Side-chain edits in a minibinder against a wall-associated protein from Archangiaceae

The binder covers a surface of the Archangiaceae wall-associated protein made mostly of loops, with a short stretch of helix. Prolines, threonines and a leucine lie there beside acidic and basic side chains. All structures and binding effects described here are computed, and would need testing by experiment.

Target sequence: MSQALGSSEPPQCKGQQHHLISRRIAKGLSRHPTLKGLYEPRDPRLVSRAKDEQAHCGYQEWHRKVDEEVVNWLEQFPQATPKQFMDKLREIYSRPEMKARFPNGF

Starting binder, 71 residues: QSLREQIEQQIAEAVQAFGEALIDYMKVKPKSGARARRRTYPYFREMYGPKALRQFKRSMARRIREMKAAQ

Modelled complex:
């Protein structure tokens, strides 16, 4: 289907919506005693808008480190409540470098 | 703050935290949220005891009524 107006393709990495529950975090949650089954991979309830497309382009080192830290935290706290889990995520996203990437939090 | 008061506060916080999370889930995926609610009851009973589970179930019944009334 063609259009008269520019339906030009968005630039690569235009997606500024970051899903806090990565597939790796979801796997960690799936084996967590109290949080199992409460969240989905790429859960739409837990998203944050990136500052720009470059802040959310690809699977970057910051993202790998966040995933690792959250998975390790889940293993350390097998009786965590949803509030404690959210507090941990908010702590991570309140760090200066993460605020720069996601200035409006979640 | 006595030990009894600390335990009661922990239960109230858990009731709130799990209740909010389950309602949020049901709003976007009702079937998955209903399944998650059923799975939460055995965990809640194990961690906080049967009295706390009854409190949680009453809280969930209220939250579900409020969610449906707001739709």
């Amino acid at each position: 289907m063609s259009q008269a107006l520019g339906s030009s393709e968005p630039p690569q990495c235009k997606g500024q919506q970051h899903h806090l529950i990565s597939r790796r975090i979801a796997k960690g949650l799936s084996r967590h005693p109290t949080l199992k089954g409460l969240y989905e991979p790429r859960d739409p309830r837990l998203v944050s808008r990136a500052k720009d497309e470059q802040a959310h382009c690809g699977y970057q080192e910051w993202h790998r480190k966040v995933d690792e830290e959250v998975v390790n935290w889940l293993e350390q706290f097998p009786q965590a409540t949803p509030k404690q889990f959210m507090d941990k995520l908010r702590e991570i996203y309140s760090r200066p470098e993460m605020k720069a990437r996601f200035p409006n939090g979640f | 703050q006595s030990l009894r008061e600390q335990i009661e506060q922990q239960i109230a916080e858990a009731v709130q935290a799990f209740g909010e999370a389950l309602i949020d889930y049901m709003k976007v995926k009702p079937k998955s949220g209903a399944r998650a609610r059923r799975r939460t009851y055995p965990y809640f009973r194990e961690m906080y005891g049967p009295k706390a589970l009854r409190q949680f179930k009453r809280s969930m019944a209220r939250r579900i009524r409020e969610m449906k009334a707001a739709q």

In the starting model, binder helix 1 lays A17, F18, A21 and L22 across target T34, L38, T81, P82 and K83. Binder Y25, V28 and the loop residue K29 extend the interface to target E40 and R45, while Y43 and M47 in helix 2 meet target P33, T34 and Q79. This design is the first running best.

1. A21->L: a worse binder, by prediction. Binder A21 in helix 1 rests against target P82, and with leucine there is no reliable model of the complex. The larger side chain may not fit where the helix approaches the proline ring.

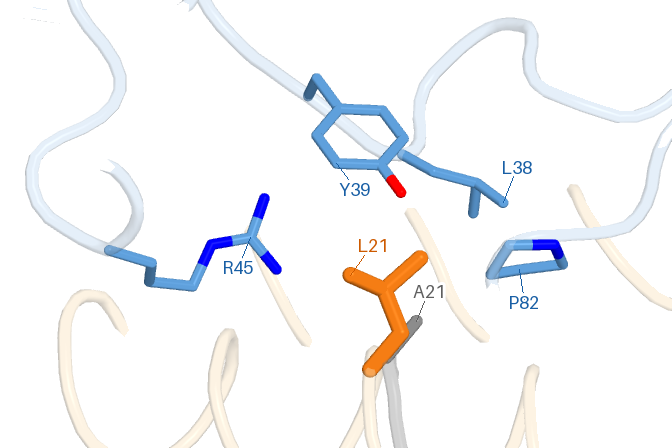
A21->L near target L38, Y39, R45 and P82, with the old side chain gray, the new one orange and target residues blue. Here and below, any dashes link polar atoms that lie close in one sampled model; the discussion ignores those that don't recur across predictions.

2. If A17->E goes ahead, the running best is expected to remain by far the better binder. Binder A17 touches target P82 and K83, whereas the glutamate variant cannot be placed with confidence. Crowding a charge into this spot plausibly costs more than the nearby lysine can repay.

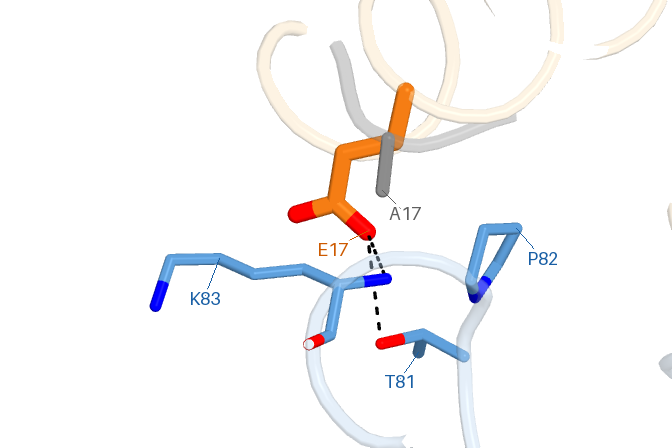
A17->E beside target T81, P82 and K83.

3. Y25->D greatly weakens predicted affinity for the target. Binder Y25 lies against target L38, E40 and R45 and hydrogen-bonds to E40. The aspartate variant has no dependable pose, perhaps because it withdraws nonpolar cover from L38 and brings a negative charge toward E40.

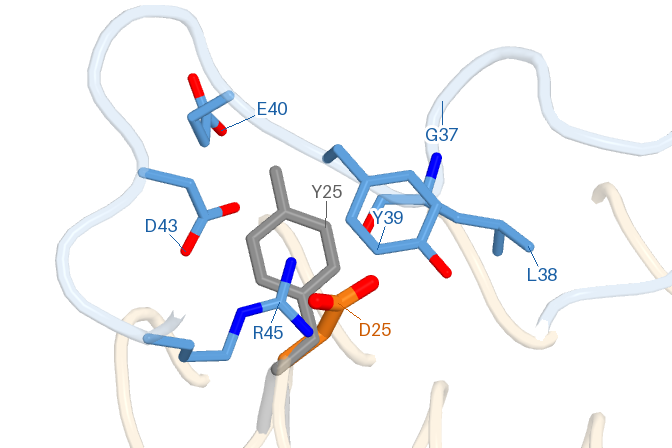
Y25->D laid onto the earlier pose, with target L38, E40, D43 and R45.

4. With S32->D, the computed affinity falls sharply. Binder S32 in helix 2 only grazes target E40, yet the edit leaves the binding geometry uncertain. Repulsion between the two acids is possible, but so slight a contact does not establish the cause.

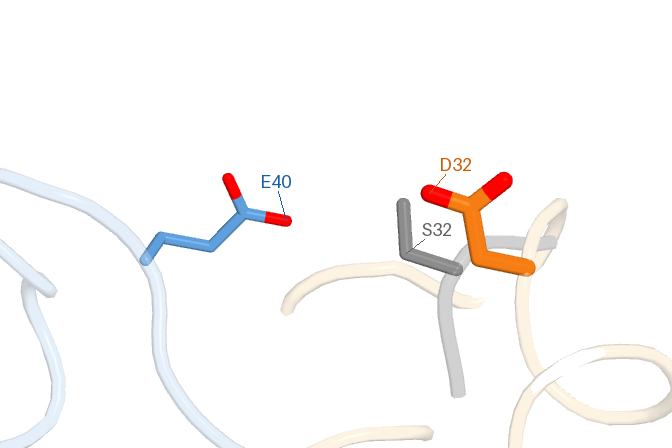
S32->D laid onto the earlier pose, near target E40.

5. The modelled interface for K29->H is far worse than that of the running best. Binder K29 forms a salt bridge from its loop to target E40, and histidine yields no trustworthy pose. Being shorter and mostly uncharged, histidine probably cannot sustain that pairing.

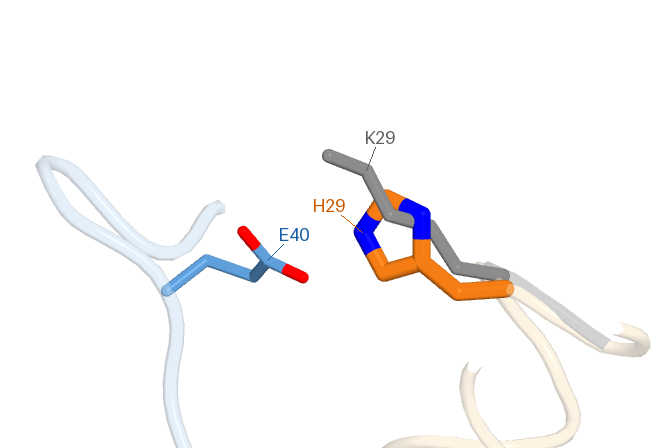
K29->H superimposed on the earlier pose, with target E40.

6. Y43->L: a much worse binder, as computed. Binder Y43 in helix 2 sits against target P33, while the leucine variant's placement is unresolved. Aromatic rings often stack well on proline, and leucine may be a poor substitute for that flat face.

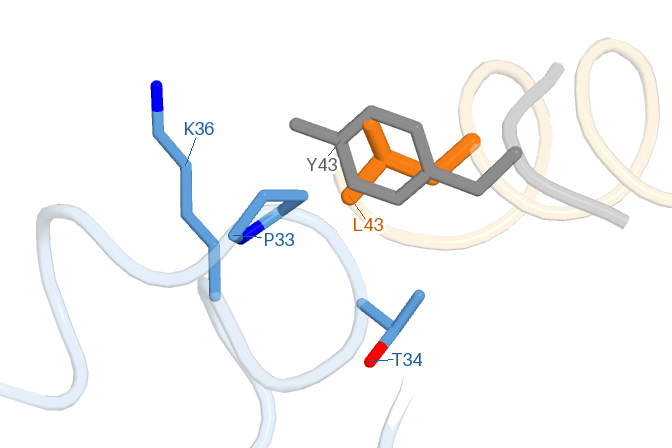
Y43->L near target P33, T34 and K36.

7. If A21->G is made, the running best is predicted to stay well ahead. Glycine removes the binder methyl group that meets target P82, and no convincing pose remains. It may also loosen the helix. Together with trial 1, this suggests a space suited to alanine, with leucine too large and glycine too small.

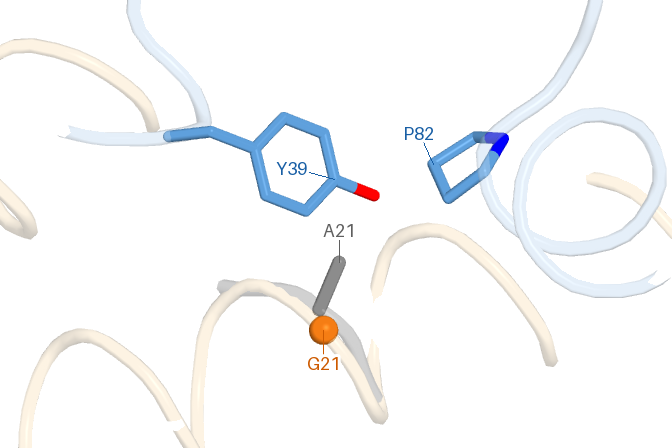
A21->G laid onto the earlier pose, with target Y39 and P82.

8. Y25->L greatly improves predicted affinity and is carried forward. Binder L25 keeps the contacts with target L38 and R45 but gives up those with E40, including the hydrogen bond. Given the aspartate result, the position appears to reward a compact hydrophobic group against L38 more than a polar interaction.

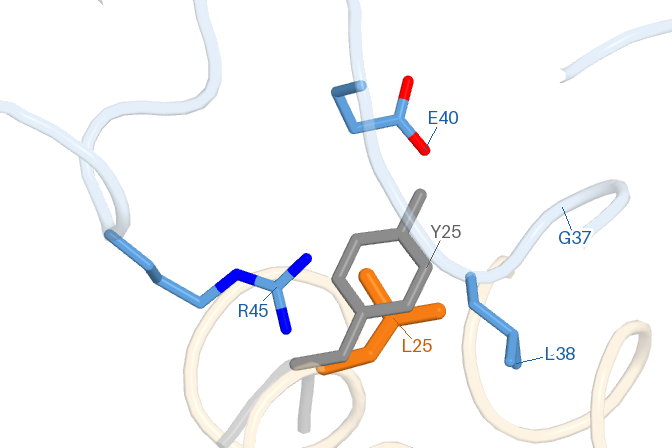
Y25->L among target G37, L38, E40 and R45.

9. With S32->K, the expected affinity drops far below that of the new running best. Binder S32 brushes target E40, but lysine finds no lasting partner and the pose shifts. Binder A17 loses its contact with target K83, and binder R39 loses a hydrogen bond to the backbone of target K36. An opposite charge near E40 thus does not guarantee a salt bridge.

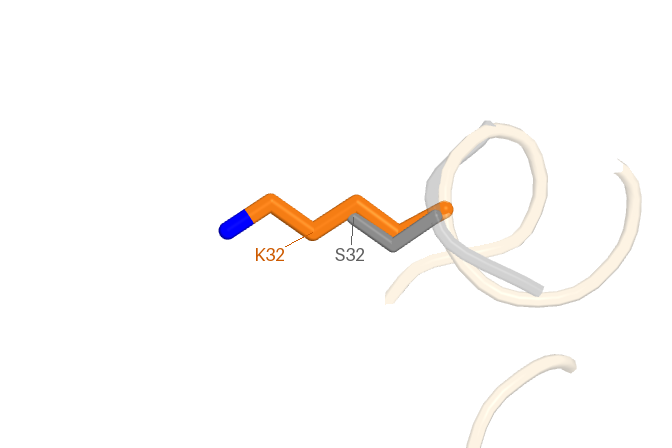
S32->K with the old binder laid onto the new pose and no target residue close enough to draw.

10. The computed interface for M47->I is far better than that of the running best, so the edit is kept alongside L25. In binder helix 2, methionine and isoleucine both rest on target Q79, and the hydrogen bond from binder R39 to the target K36 backbone disappears. These contacts do not explain the gain, although a less flexible side chain might cost less to hold in place.

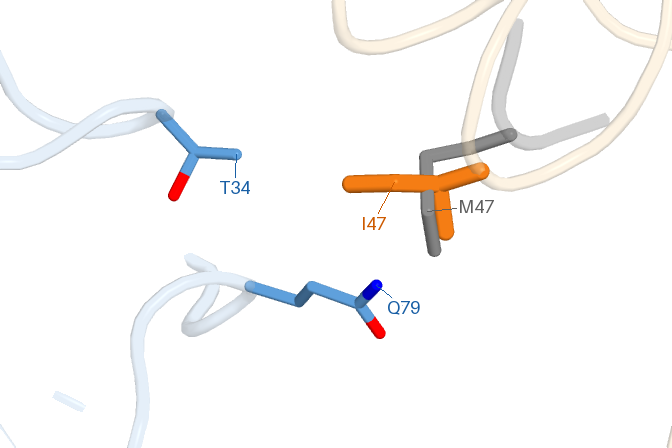
M47->I beside target T34 and Q79.

11. S32->K, now on the design carrying L25 and I47: a far worse predicted binder. Serine again lightly touches target E40, and this time lysine gives no reliable pose. Since both charges fare badly, serine's small size or its effect on local binder shape may matter more than attraction to E40.

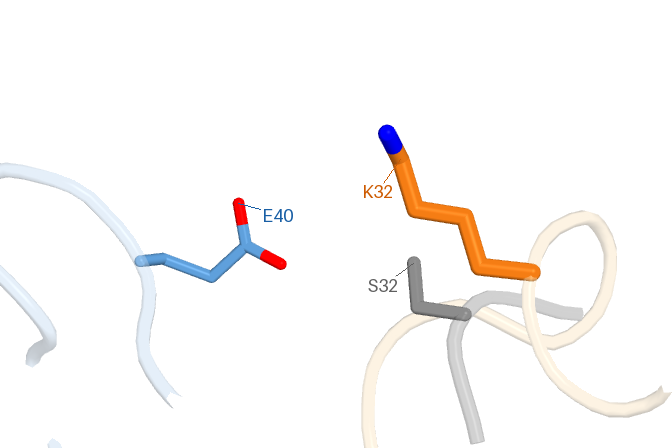
S32->K laid onto the earlier pose, near target E40.

12. If R39->T goes ahead, the running best is expected to remain the better binder. Binder R39 in helix 2 lies along target K36 despite their like charges, whereas threonine hardly reaches it. The contact made by the long side chain seems to outweigh any relief from repulsion.

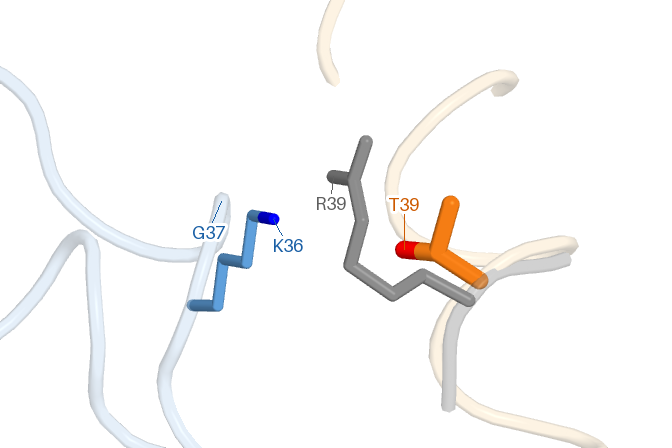
R39->T beside target K36 and G37.

13. F18->I severely weakens modelled affinity. Binder F18 in helix 1 spans target T34, L38, T81 and P82, bridging separate stretches of the target chain. The isoleucine variant cannot be positioned reliably, probably because a smaller, branched side chain does not fill the space taken by the ring.

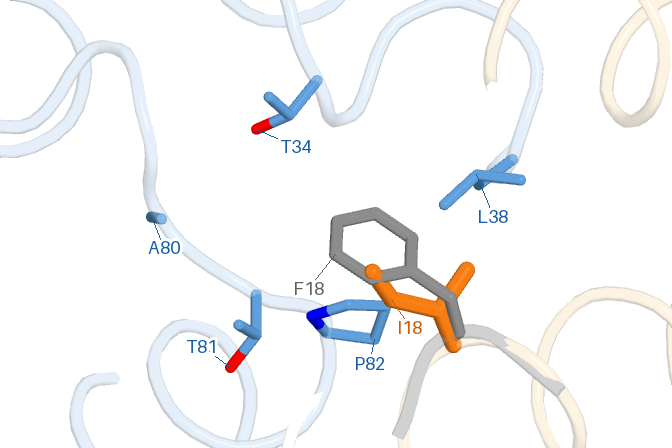
F18->I laid onto the earlier pose, with target T34, L38, T81 and P82.

14. With V28->Y, the predicted affinity rises, and the edit joins L25 and I47 in the running best. Binder V28, at the end of helix 1, scarcely reaches target R45. Tyrosine lies against target E40, P44 and R45 and hydrogen-bonds to E40. This wider reach appears to more than offset the loss of contact between binder L25 and target R45.

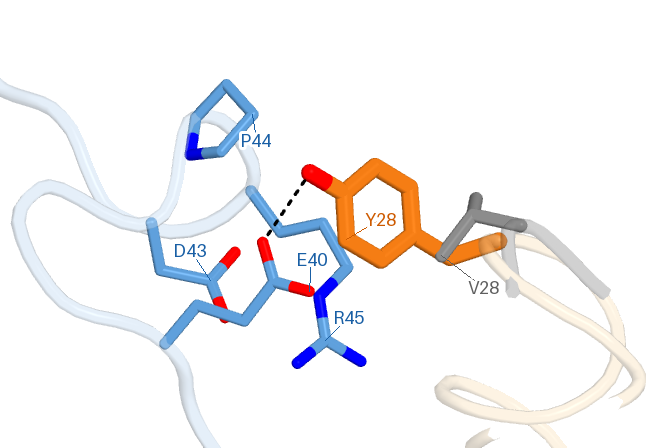
V28->Y among target E40, D43, P44 and R45.

15. The modelled interface for A17->S is about equal to that of the running best, which keeps alanine. Binder A17 touches target K83, and serine instead hydrogen-bonds to that residue's backbone. The bond may only repay the cost of stripping water from the hydroxyl. Set against glutamate in trial 2, the result suggests that small size is what counts here.

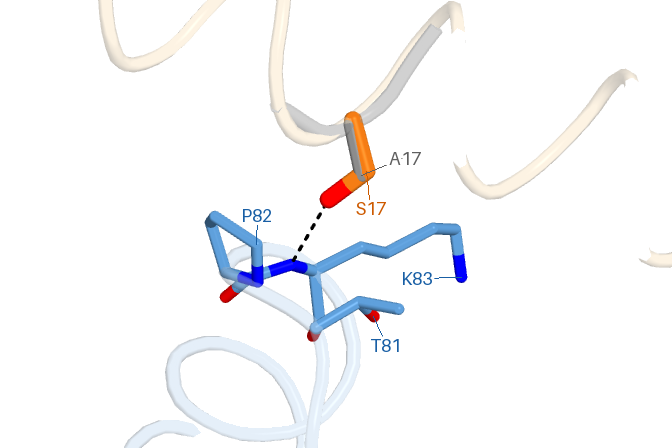
A17->S beside target T81, P82 and K83.

16. K29->Y: a much poorer binder, by prediction. Tyrosine still touches target E40 but cannot form the salt bridge, and binder Y28 loses both its packing and its hydrogen bond with E40. As with histidine, the missing positive charge is a likely cause, and lysine may also hold E40 within reach of Y28.

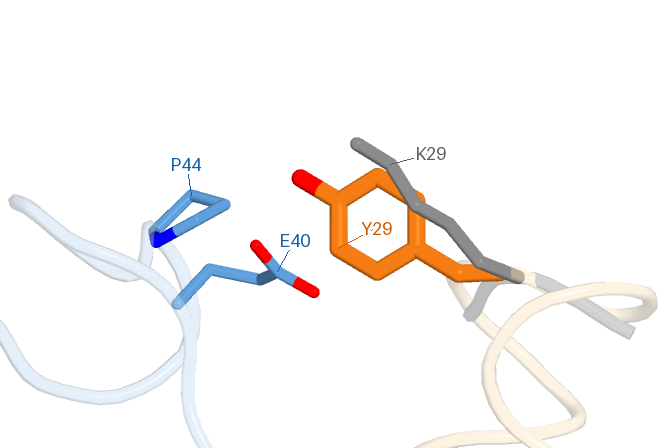
K29->Y near target E40 and P44.

17. If L22->P is made, the running best is predicted to bind far better than the variant. Binder L22 meets target L38 from within helix 1, and proline leaves no credible pose. Lacking a backbone amide hydrogen, proline probably distorts the helix as well as removing a hydrophobic contact.

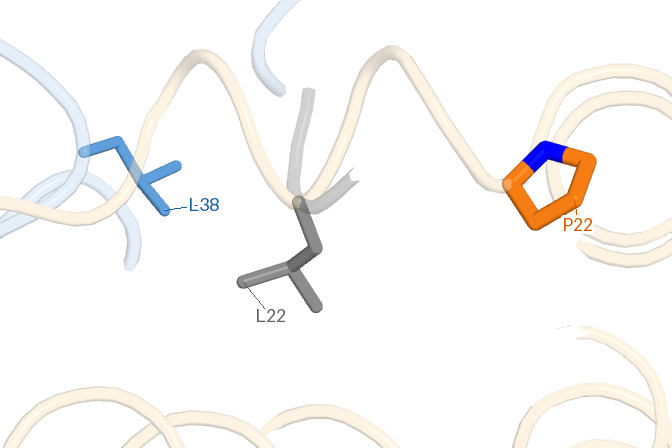
L22->P laid onto the earlier pose, with target L38.

The best design overall is that of trial 14, which carries Y25->L, V28->Y and M47->I. It is predicted to bind far better than the start, and its interface is modelled with confidence.

Final sequence: QSLREQIEQQIAEAVQAFGEALIDLMKYKPKSGARARRRTYPYFREIYGPKALRQFKRSMARRIREMKAAQ

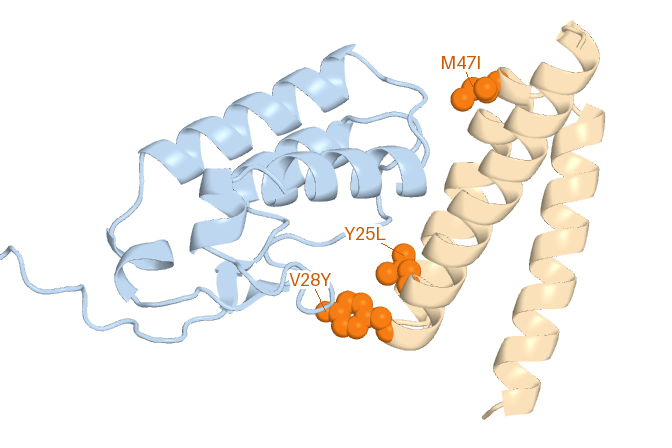
The final complex, with the target pale blue, the binder pale orange and the side chains that differ from the start as orange spheres.

Against this target, the predictions favor an unbroken helix that presents a hydrophobic face to target L38 and P82. On that face, binder position 18 suits an aromatic ring, and positions 22 and 25 suit leucine. Side chains facing target P82 and K83 are best kept small, with alanine at binder position 21 and alanine or serine at 17. Around target E40, the preferred partners are binder K29 for a salt bridge and binder Y28 for a hydrogen bond, with its ring also covering target P44 and R45.

In binder helix 2, the predictions favor tyrosine at 43 against target P33, isoleucine at 47 against target Q79, the long arginine at 39 along target K36, and serine at 32. They disfavor acidic residues at binder positions 17 and 25, either charge at 32, leucine or glycine at 21, and proline at 22. They also argue against trading the rings at 18 and 43 for smaller aliphatic groups, or giving up the positive charge at 29.